Substitutions in a minibinder against an SMI1/KNR4 family protein

The target is an SMI1/KNR4 family protein from Bacillaceae.

Target sequence: MNNYNFLLKYIVNEDNTQNMKHEFYPLKKDEIKSAEERMGLSFPKELRNFYMTIGYGFMHRDLENQFNRLIDPHSVVDIRLREDFYEFDPDLELYEDDTKLVFFEIVEGFYLSIDFKEQSGKNAVYFVDTLICDSFGEFLMRYDQNSKFYYDLLES

Starting binder sequence: SARERLERVLEIFDRQIERAESSDNFRNVKVELRKMDRLFRYIVRKLFGDEYEDLIESLYPYFKYAETPEDIEDLIEIMEILRDRMEEFLEKLR

A model of the two together, with the target as the first chain:
Amino acid sequence: MNNYNFLLKYIVNEDNTQNMKHEFYPLKKDEIKSAEERMGLSFPKELRNFYMTIGYGFMHRDLENQFNRLIDPHSVVDIRLREDFYEFDPDLELYEDDTKLVFFEIVEGFYLSIDFKEQSGKNAVYFVDTLICDSFGEFLMRYDQNSKFYYDLLES
Amino acid sequence: SARERLERVLEIFDRQIERAESSDNFRNVKVELRKMDRLFRYIVRKLFGDEYEDLIESLYPYFKYAETPEDIEDLIEIMEILRDRMEEFLEKLR
């Protein structure tokens, strides 16, 4: 699933002032590239494509007490490098596997990760070591339709 | 050292407040405030133990119940309160 067109309507602009289910902010190409330079790696392909075409932001904005934050490139790198705010984050102990990249924050200290390694052009999404979706694109499609689709998997 | 850790946390708080002052994104600033609150609680508990729990709890109503922030300026005011409280803890280490 390399097409994020179903999310284009949630990108914020001057004409788009309605209360929206999701809220995304466009990114400049330089912002993505400079984050990759800091990290010394390219973002996983599906995530990079999302940043290039949609941006970053928040999903299911009406859910009380959740962030559901699809994290901006430089903050993703801050998390990976344990820099800035994340130097002191106690919850990141569970996210030490460097073959994955934390990209999504459900609520304070509860993160989802994306696998750098592709399988058939797809980057899998995990909660710690638990597979959530075989593909970042599939994750977004299912999550857009059902904000709770992975909740049973978090119980393990 | 504890003092060095608190000084770094104050630098982080100052940077977050500066970012908030230049932001037009309420939700992003709100997330940053909640993360500042979590860091504040974690560091204070780690360095001072439960002795200061009452002080920590006195700030929680600002985020949730006593006054609901309606704009970025309200959020910044709360961030500044957190920053000032952290500085009080730094002075306890003199």

All structures and binding effects here are computed predictions, with no experimental test behind them.

1. Q: What happens when the binder has glutamine in place of Arg8 and tryptophan in place of Arg19? A: The variant underperforms in silico, so the starting binder remains the working design. These first-helix arginines form salt bridges with target Glu87 and Asp84, respectively. Gln8 only grazes the target and Trp19 makes no lasting contact, so lost charge pairing is a plausible cause.

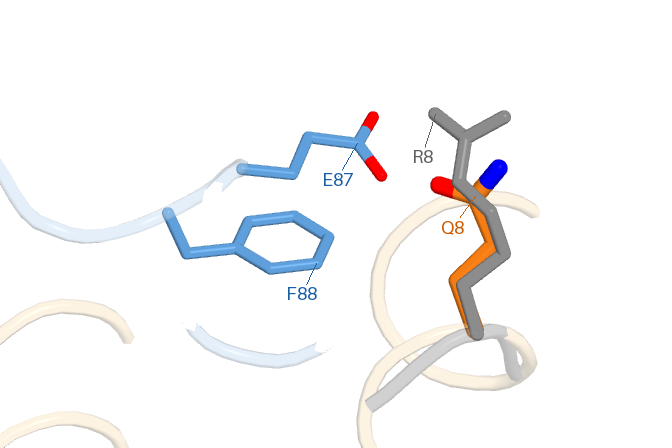
Glutamine (orange) in place of binder Arg8 (gray), with target Glu87 and Phe88 (blue). Each close-up shows one of several predicted models, with close polar atoms joined by dashes; the text follows the consensus of the predictions, so the two can differ.

2. Q: What does phenylalanine in place of Arg27, in the binder's second helix, do? A: Predicted binding is about the same, and the substitution is not kept. Both side chains rest against target Phe58 and Arg61. Removing the positive charge beside Arg61 brings no evident advantage.

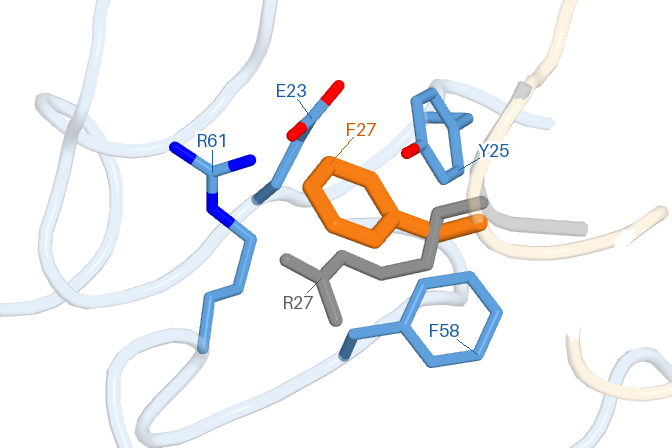
Phenylalanine in place of binder Arg27, with target Phe58 and Arg61.

3. Q: How does leucine in place of Arg38, in the same helix, fare? A: The predicted effect is strongly negative, and the working design stands. Arg38 pairs with target Asp91 and lies against target Glu108, while the variant has no reliable modeled placement. A hydrophobic side chain probably suits this acidic patch poorly.

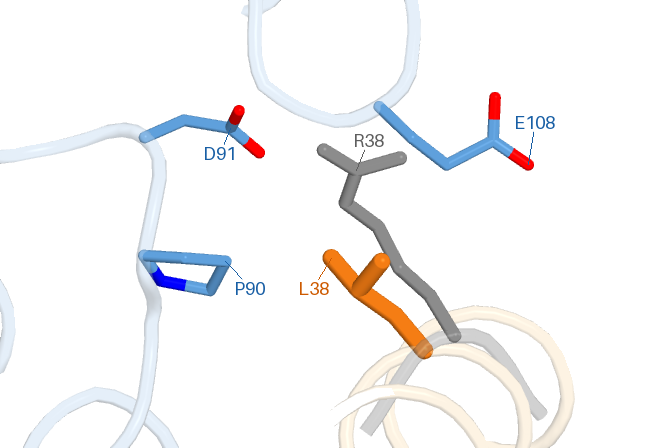
Leucine in place of binder Arg38, overlaid on the earlier pose, with target Asp91 and Glu108.

4. Q: What about glutamate in place of binder Arg27, plus leucine in place of Ile43? A: This is a poorer predicted binder and is set aside. Glu27 gains a salt bridge to target Arg61, but farther along the helix, Leu43 loses isoleucine's contact with target Phe88. That loss may outweigh the new pairing, though the trial cannot separate them.

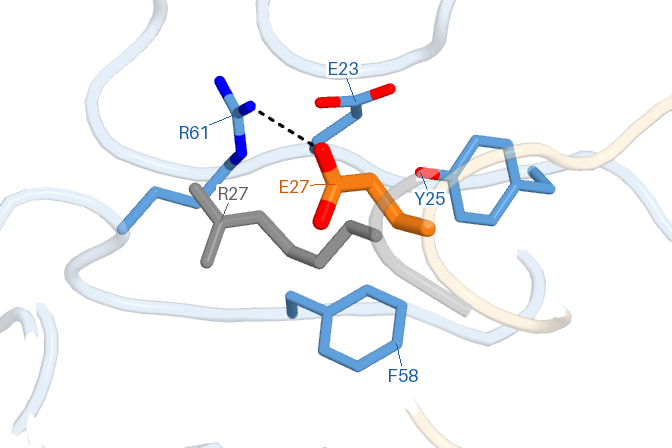
Glutamate in place of binder Arg27, with target Phe58 and Arg61.

5. Q: What follows from phenylalanine in place of Met36 and lysine in place of Tyr42, in the binder's second helix? A: The pair is predicted to impair binding severely and is dropped. In the working design, Met36 brushes target Phe85 and Tyr42 sits against target Pro90. Crowding or lost ring packing could be responsible, but the variant's placement is too uncertain to tell.

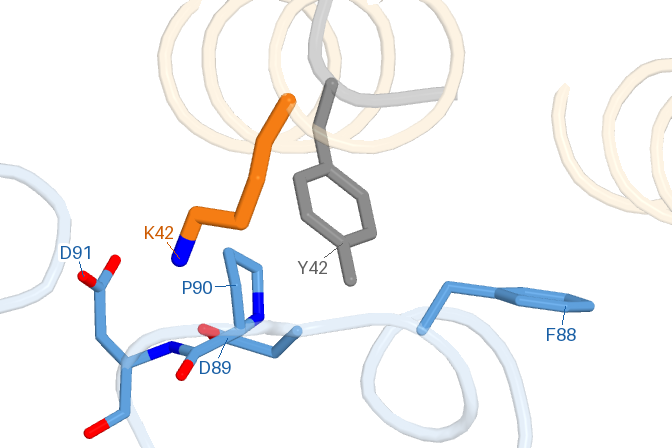
Lysine in place of binder Tyr42, overlaid on the earlier pose, with target Phe88 and Pro90.

6. Q: How does the binder respond to tyrosine in place of Arg34 and serine in place of Lys35? A: It underperforms badly in silico, and neither substitution is kept. On the target, Phe67 and Glu108 meet binder Arg34, while Phe85, Tyr86 and Glu105 meet binder Lys35. The variant has no dependable pose, perhaps because neutral side chains cannot replace the salt bridges to those glutamates.

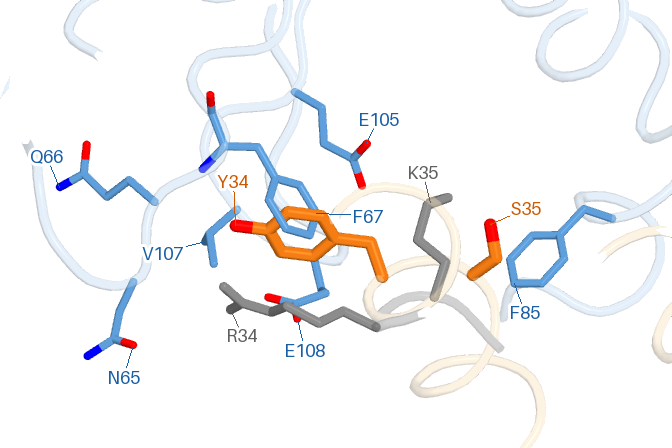
Tyrosine in place of binder Arg34 and serine in place of Lys35, overlaid on the earlier pose, with target Phe67, Phe85, Glu105 and Glu108.

7. Q: What comes of glutamate in place of binder Ile12 and isoleucine in place of Arg34? A: The result is a far poorer predicted binder, which is discarded. No trustworthy bound arrangement emerges. First-helix Ile12 normally nestles against target Asp84, Phe85 and Phe88, where a negative charge is probably unwelcome, although the substitution at 34 may also contribute.

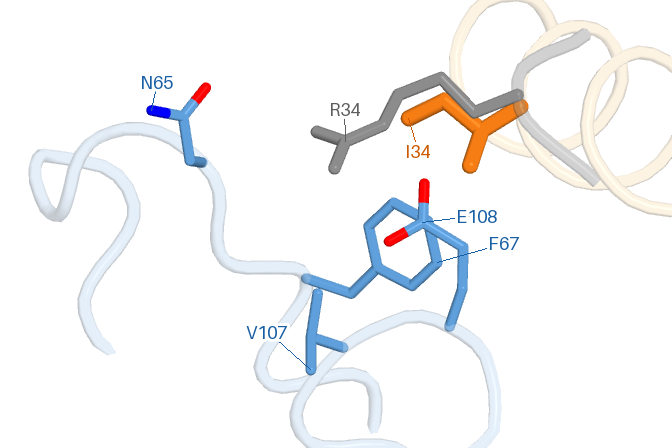
Isoleucine in place of binder Arg34, overlaid on the earlier pose, with target Phe67 and Glu108.

8. Q: What is the effect of leucine in place of binder Val31? A: The predicted effect is negative, so valine stays. Leucine keeps this second-helix position against target Phe58 and Phe67 and also reaches Arg69. However, binder Arg34, Lys35 and Leu39 lose packing, suggesting that the extra bulk disturbs the helix's fit.

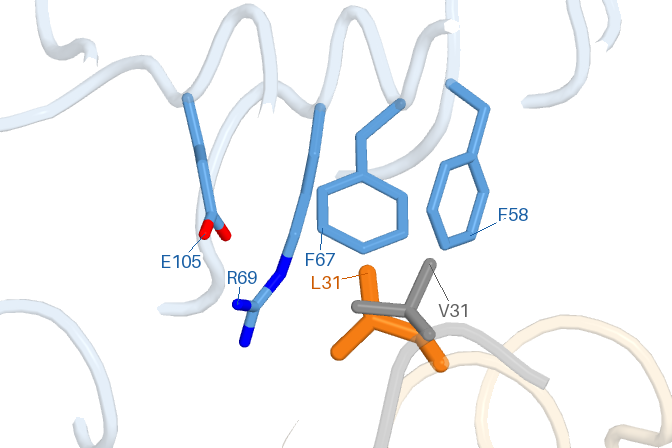
Leucine in place of binder Val31, with target Phe58, Phe67 and Arg69.

9. Q: How does phenylalanine in place of binder Arg34 perform? A: It roughly matches the working design in silico and is not adopted. Contact with target Phe67 persists, and binder Arg38 takes over the salt bridge to target Glu108. Charge at 34 thus seems dispensable, which casts suspicion on the accompanying substitutions in trials 6 and 7 without proving them responsible.

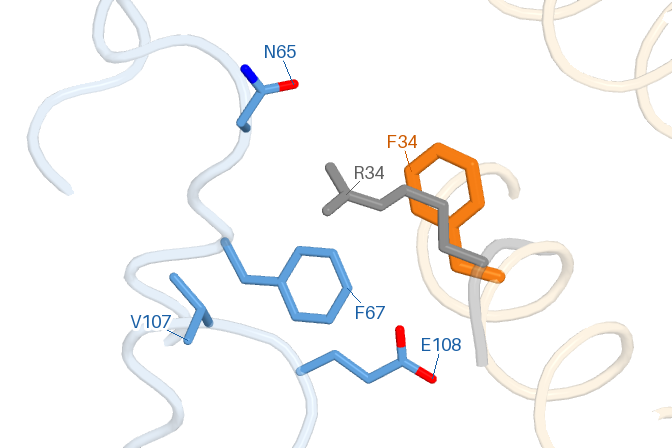
Phenylalanine in place of binder Arg34, with target Phe67 and Glu108.

10. Q: What about glutamine in place of binder Ile12, with leucine in place of Arg34? A: Predicted binding is greatly impaired, and the working design is unchanged. The variant cannot be placed with confidence. Even a neutral polar residue may replace Ile12 poorly against target Phe85 and Phe88, though leucine's share of the effect is unknown.

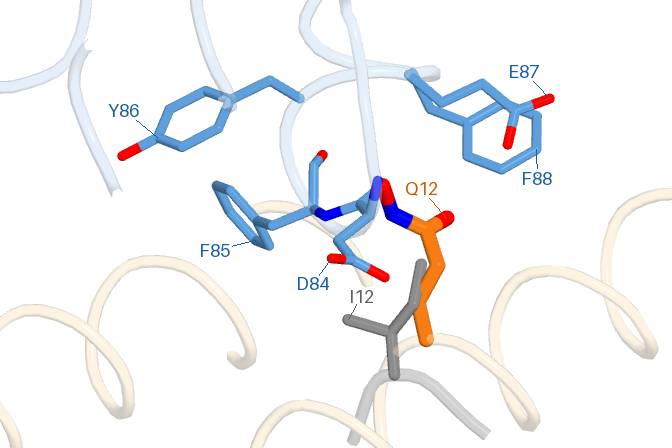
Glutamine in place of binder Ile12, overlaid on the earlier pose, with target Asp84, Phe85 and Phe88.

11. Q: What happens with aspartate in place of Arg5 and histidine in place of Gln16, in the binder's first helix? A: The variant outperforms by a wide margin in silico and becomes the working design. The old side chains only skim the target, whereas Asp5 lies against target Phe88, and His16 meets target Phe85 and hydrogen-bonds to Asp84. Binder Asn28 also gains a hydrogen bond to target Tyr56, while binder Arg19 loses its salt bridge. A closer fit may explain the gain, but neither substitution can be credited alone.

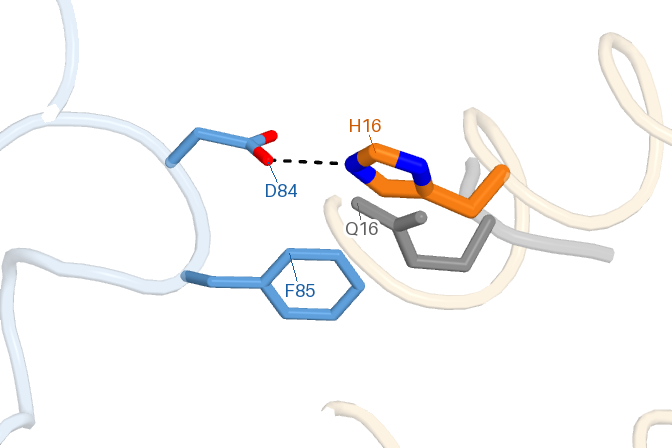
Histidine in place of binder Gln16, with target Asp84 and Phe85.

12. Q: What does leucine in place of binder Ile12 do? A: It is predicted to impair binding, so isoleucine stays. Both touch target Asp84, Phe85 and Phe88, and binder Phe13 and Leu39 even gain contact with Phe85. The contacts do not explain this result.

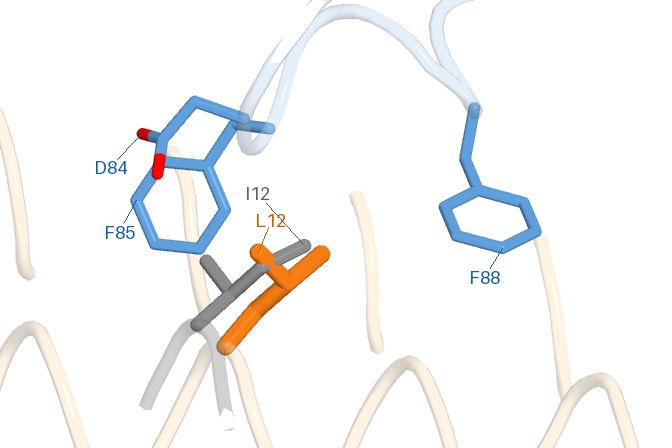
Leucine in place of binder Ile12, with target Asp84, Phe85 and Phe88.

13. Q: How does lysine in place of binder Arg38 fare? A: The predicted effect is positive, and lysine is carried forward. It gives up a hydrogen bond to the backbone of target Glu108 but forms salt bridges with target Asp89 as well as Asp91. Together with trial 3, this suggests that positive charge matters here and that lysine positions it better.

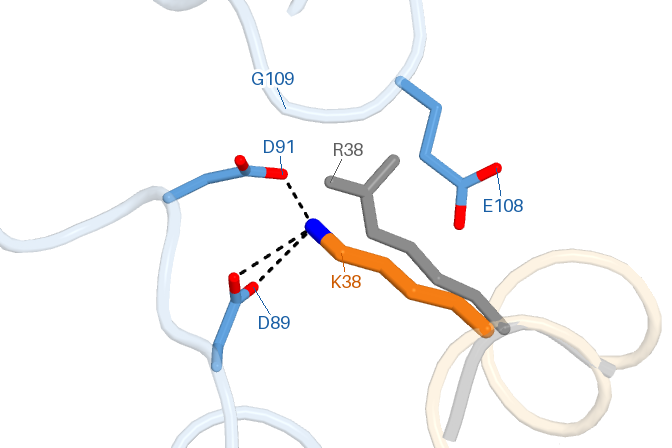
Lysine in place of binder Arg38, with target Asp89, Asp91 and Glu108.

14. Q: What follows from histidine in place of Asn25, in a binder loop? A: The predicted effect is roughly neutral, and asparagine is retained. Histidine still leans on target Tyr25 but loses the hydrogen bond to it, suggesting that this bond contributes little.

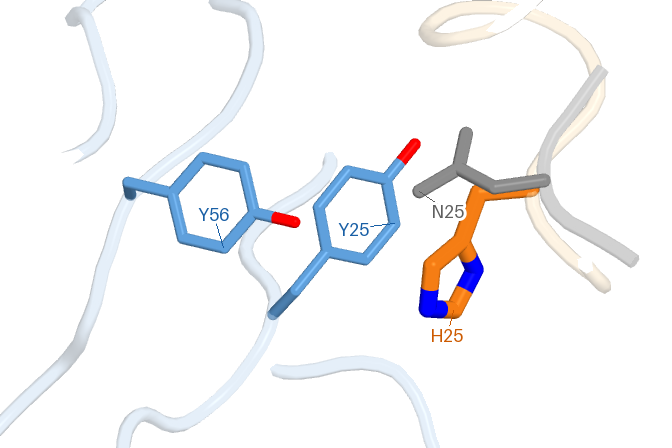
Histidine in place of binder Asn25, with target Tyr25 and Tyr56.

15. Q: What comes of aspartate in place of binder Val31 and tryptophan in place of Glu32? A: This is a better predicted binder, and both substitutions join the working design. Asp31 loses contact with target Phe67 but forms a salt bridge with Arg69, despite the target's nearby Glu105. Trp32 touches target Phe85 less than glutamate does, and binder Arg41 gains a salt bridge to target Glu108. The new charge pairs may be the reason, though neither substitution is tested alone.

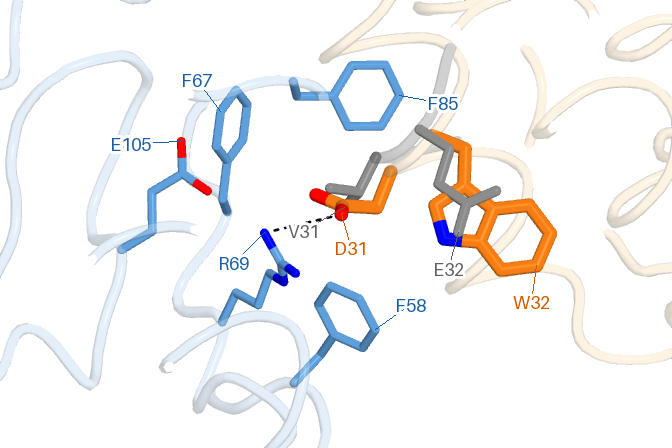
Aspartate in place of binder Val31 and tryptophan in place of Glu32, with target Phe58, Arg69, Phe85 and Glu105.

16. Q: How does the binder respond to tyrosine in place of Phe13 and arginine in place of Lys30? A: It performs about equally in silico, and the pair is not kept. Neither position holds a steady contact with the target before or after, which fits the lack of effect.

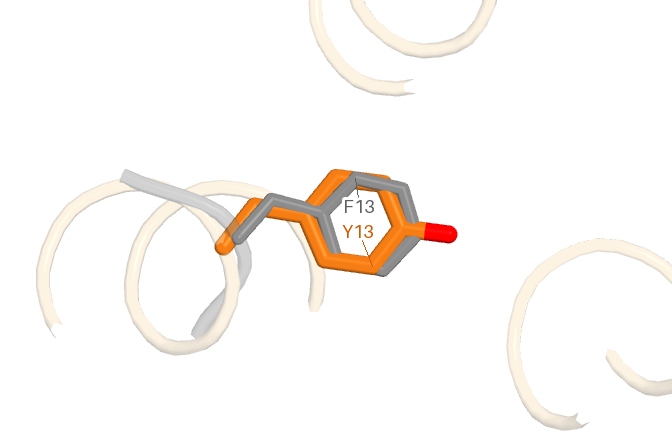
Tyrosine in place of binder Phe13, with no target residue near enough to show.

The best design overall comes from trial 15 and is a far better predicted binder than the start. It carries Asp5, His16, Asp31, Trp32 and Lys38.

Final binder sequence: SAREDLERVLEIFDRHIERAESSDNFRNVKDWLRKMDKLFRYIVRKLFGDEYEDLIESLYPYFKYAETPEDIEDLIEIMEILRDRMEEFLEKLR

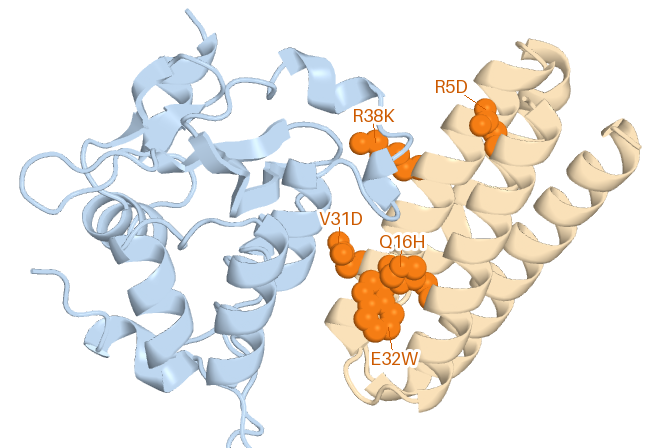
The final complex, with the target pale blue, the binder pale orange and side chains that differ from the start as orange spheres.

What does this target want from a binder? The predictions favor two helices that cover target Phe85 and Phe88, using binder Val9, Ile12, Met36, Leu39, Tyr42 and Ile43. Isoleucine is preferred at 12, even over leucine. Binder Asp5 and His16, favored as a pair, extend this coverage.

Around that hydrophobic center, the predictions favor complementary charges. Binder Arg8, Arg15, Lys35 and Arg41 pair with target Glu87, Asp84, Glu105 and Glu108, respectively. Lysine at binder position 38 serves both target Asp89 and Asp91, while binder Asp31, introduced with Trp32, meets target Arg69. Binder positions 27 and 34 tolerate phenylalanine, and 25 tolerates histidine.

The predictions argue against leucine at binder positions 12, 31 and 38. Less certainly, because these substitutions come in pairs, they also discourage polar residues at 12 and giving up Arg8, Lys35, Tyr42 or Ile43.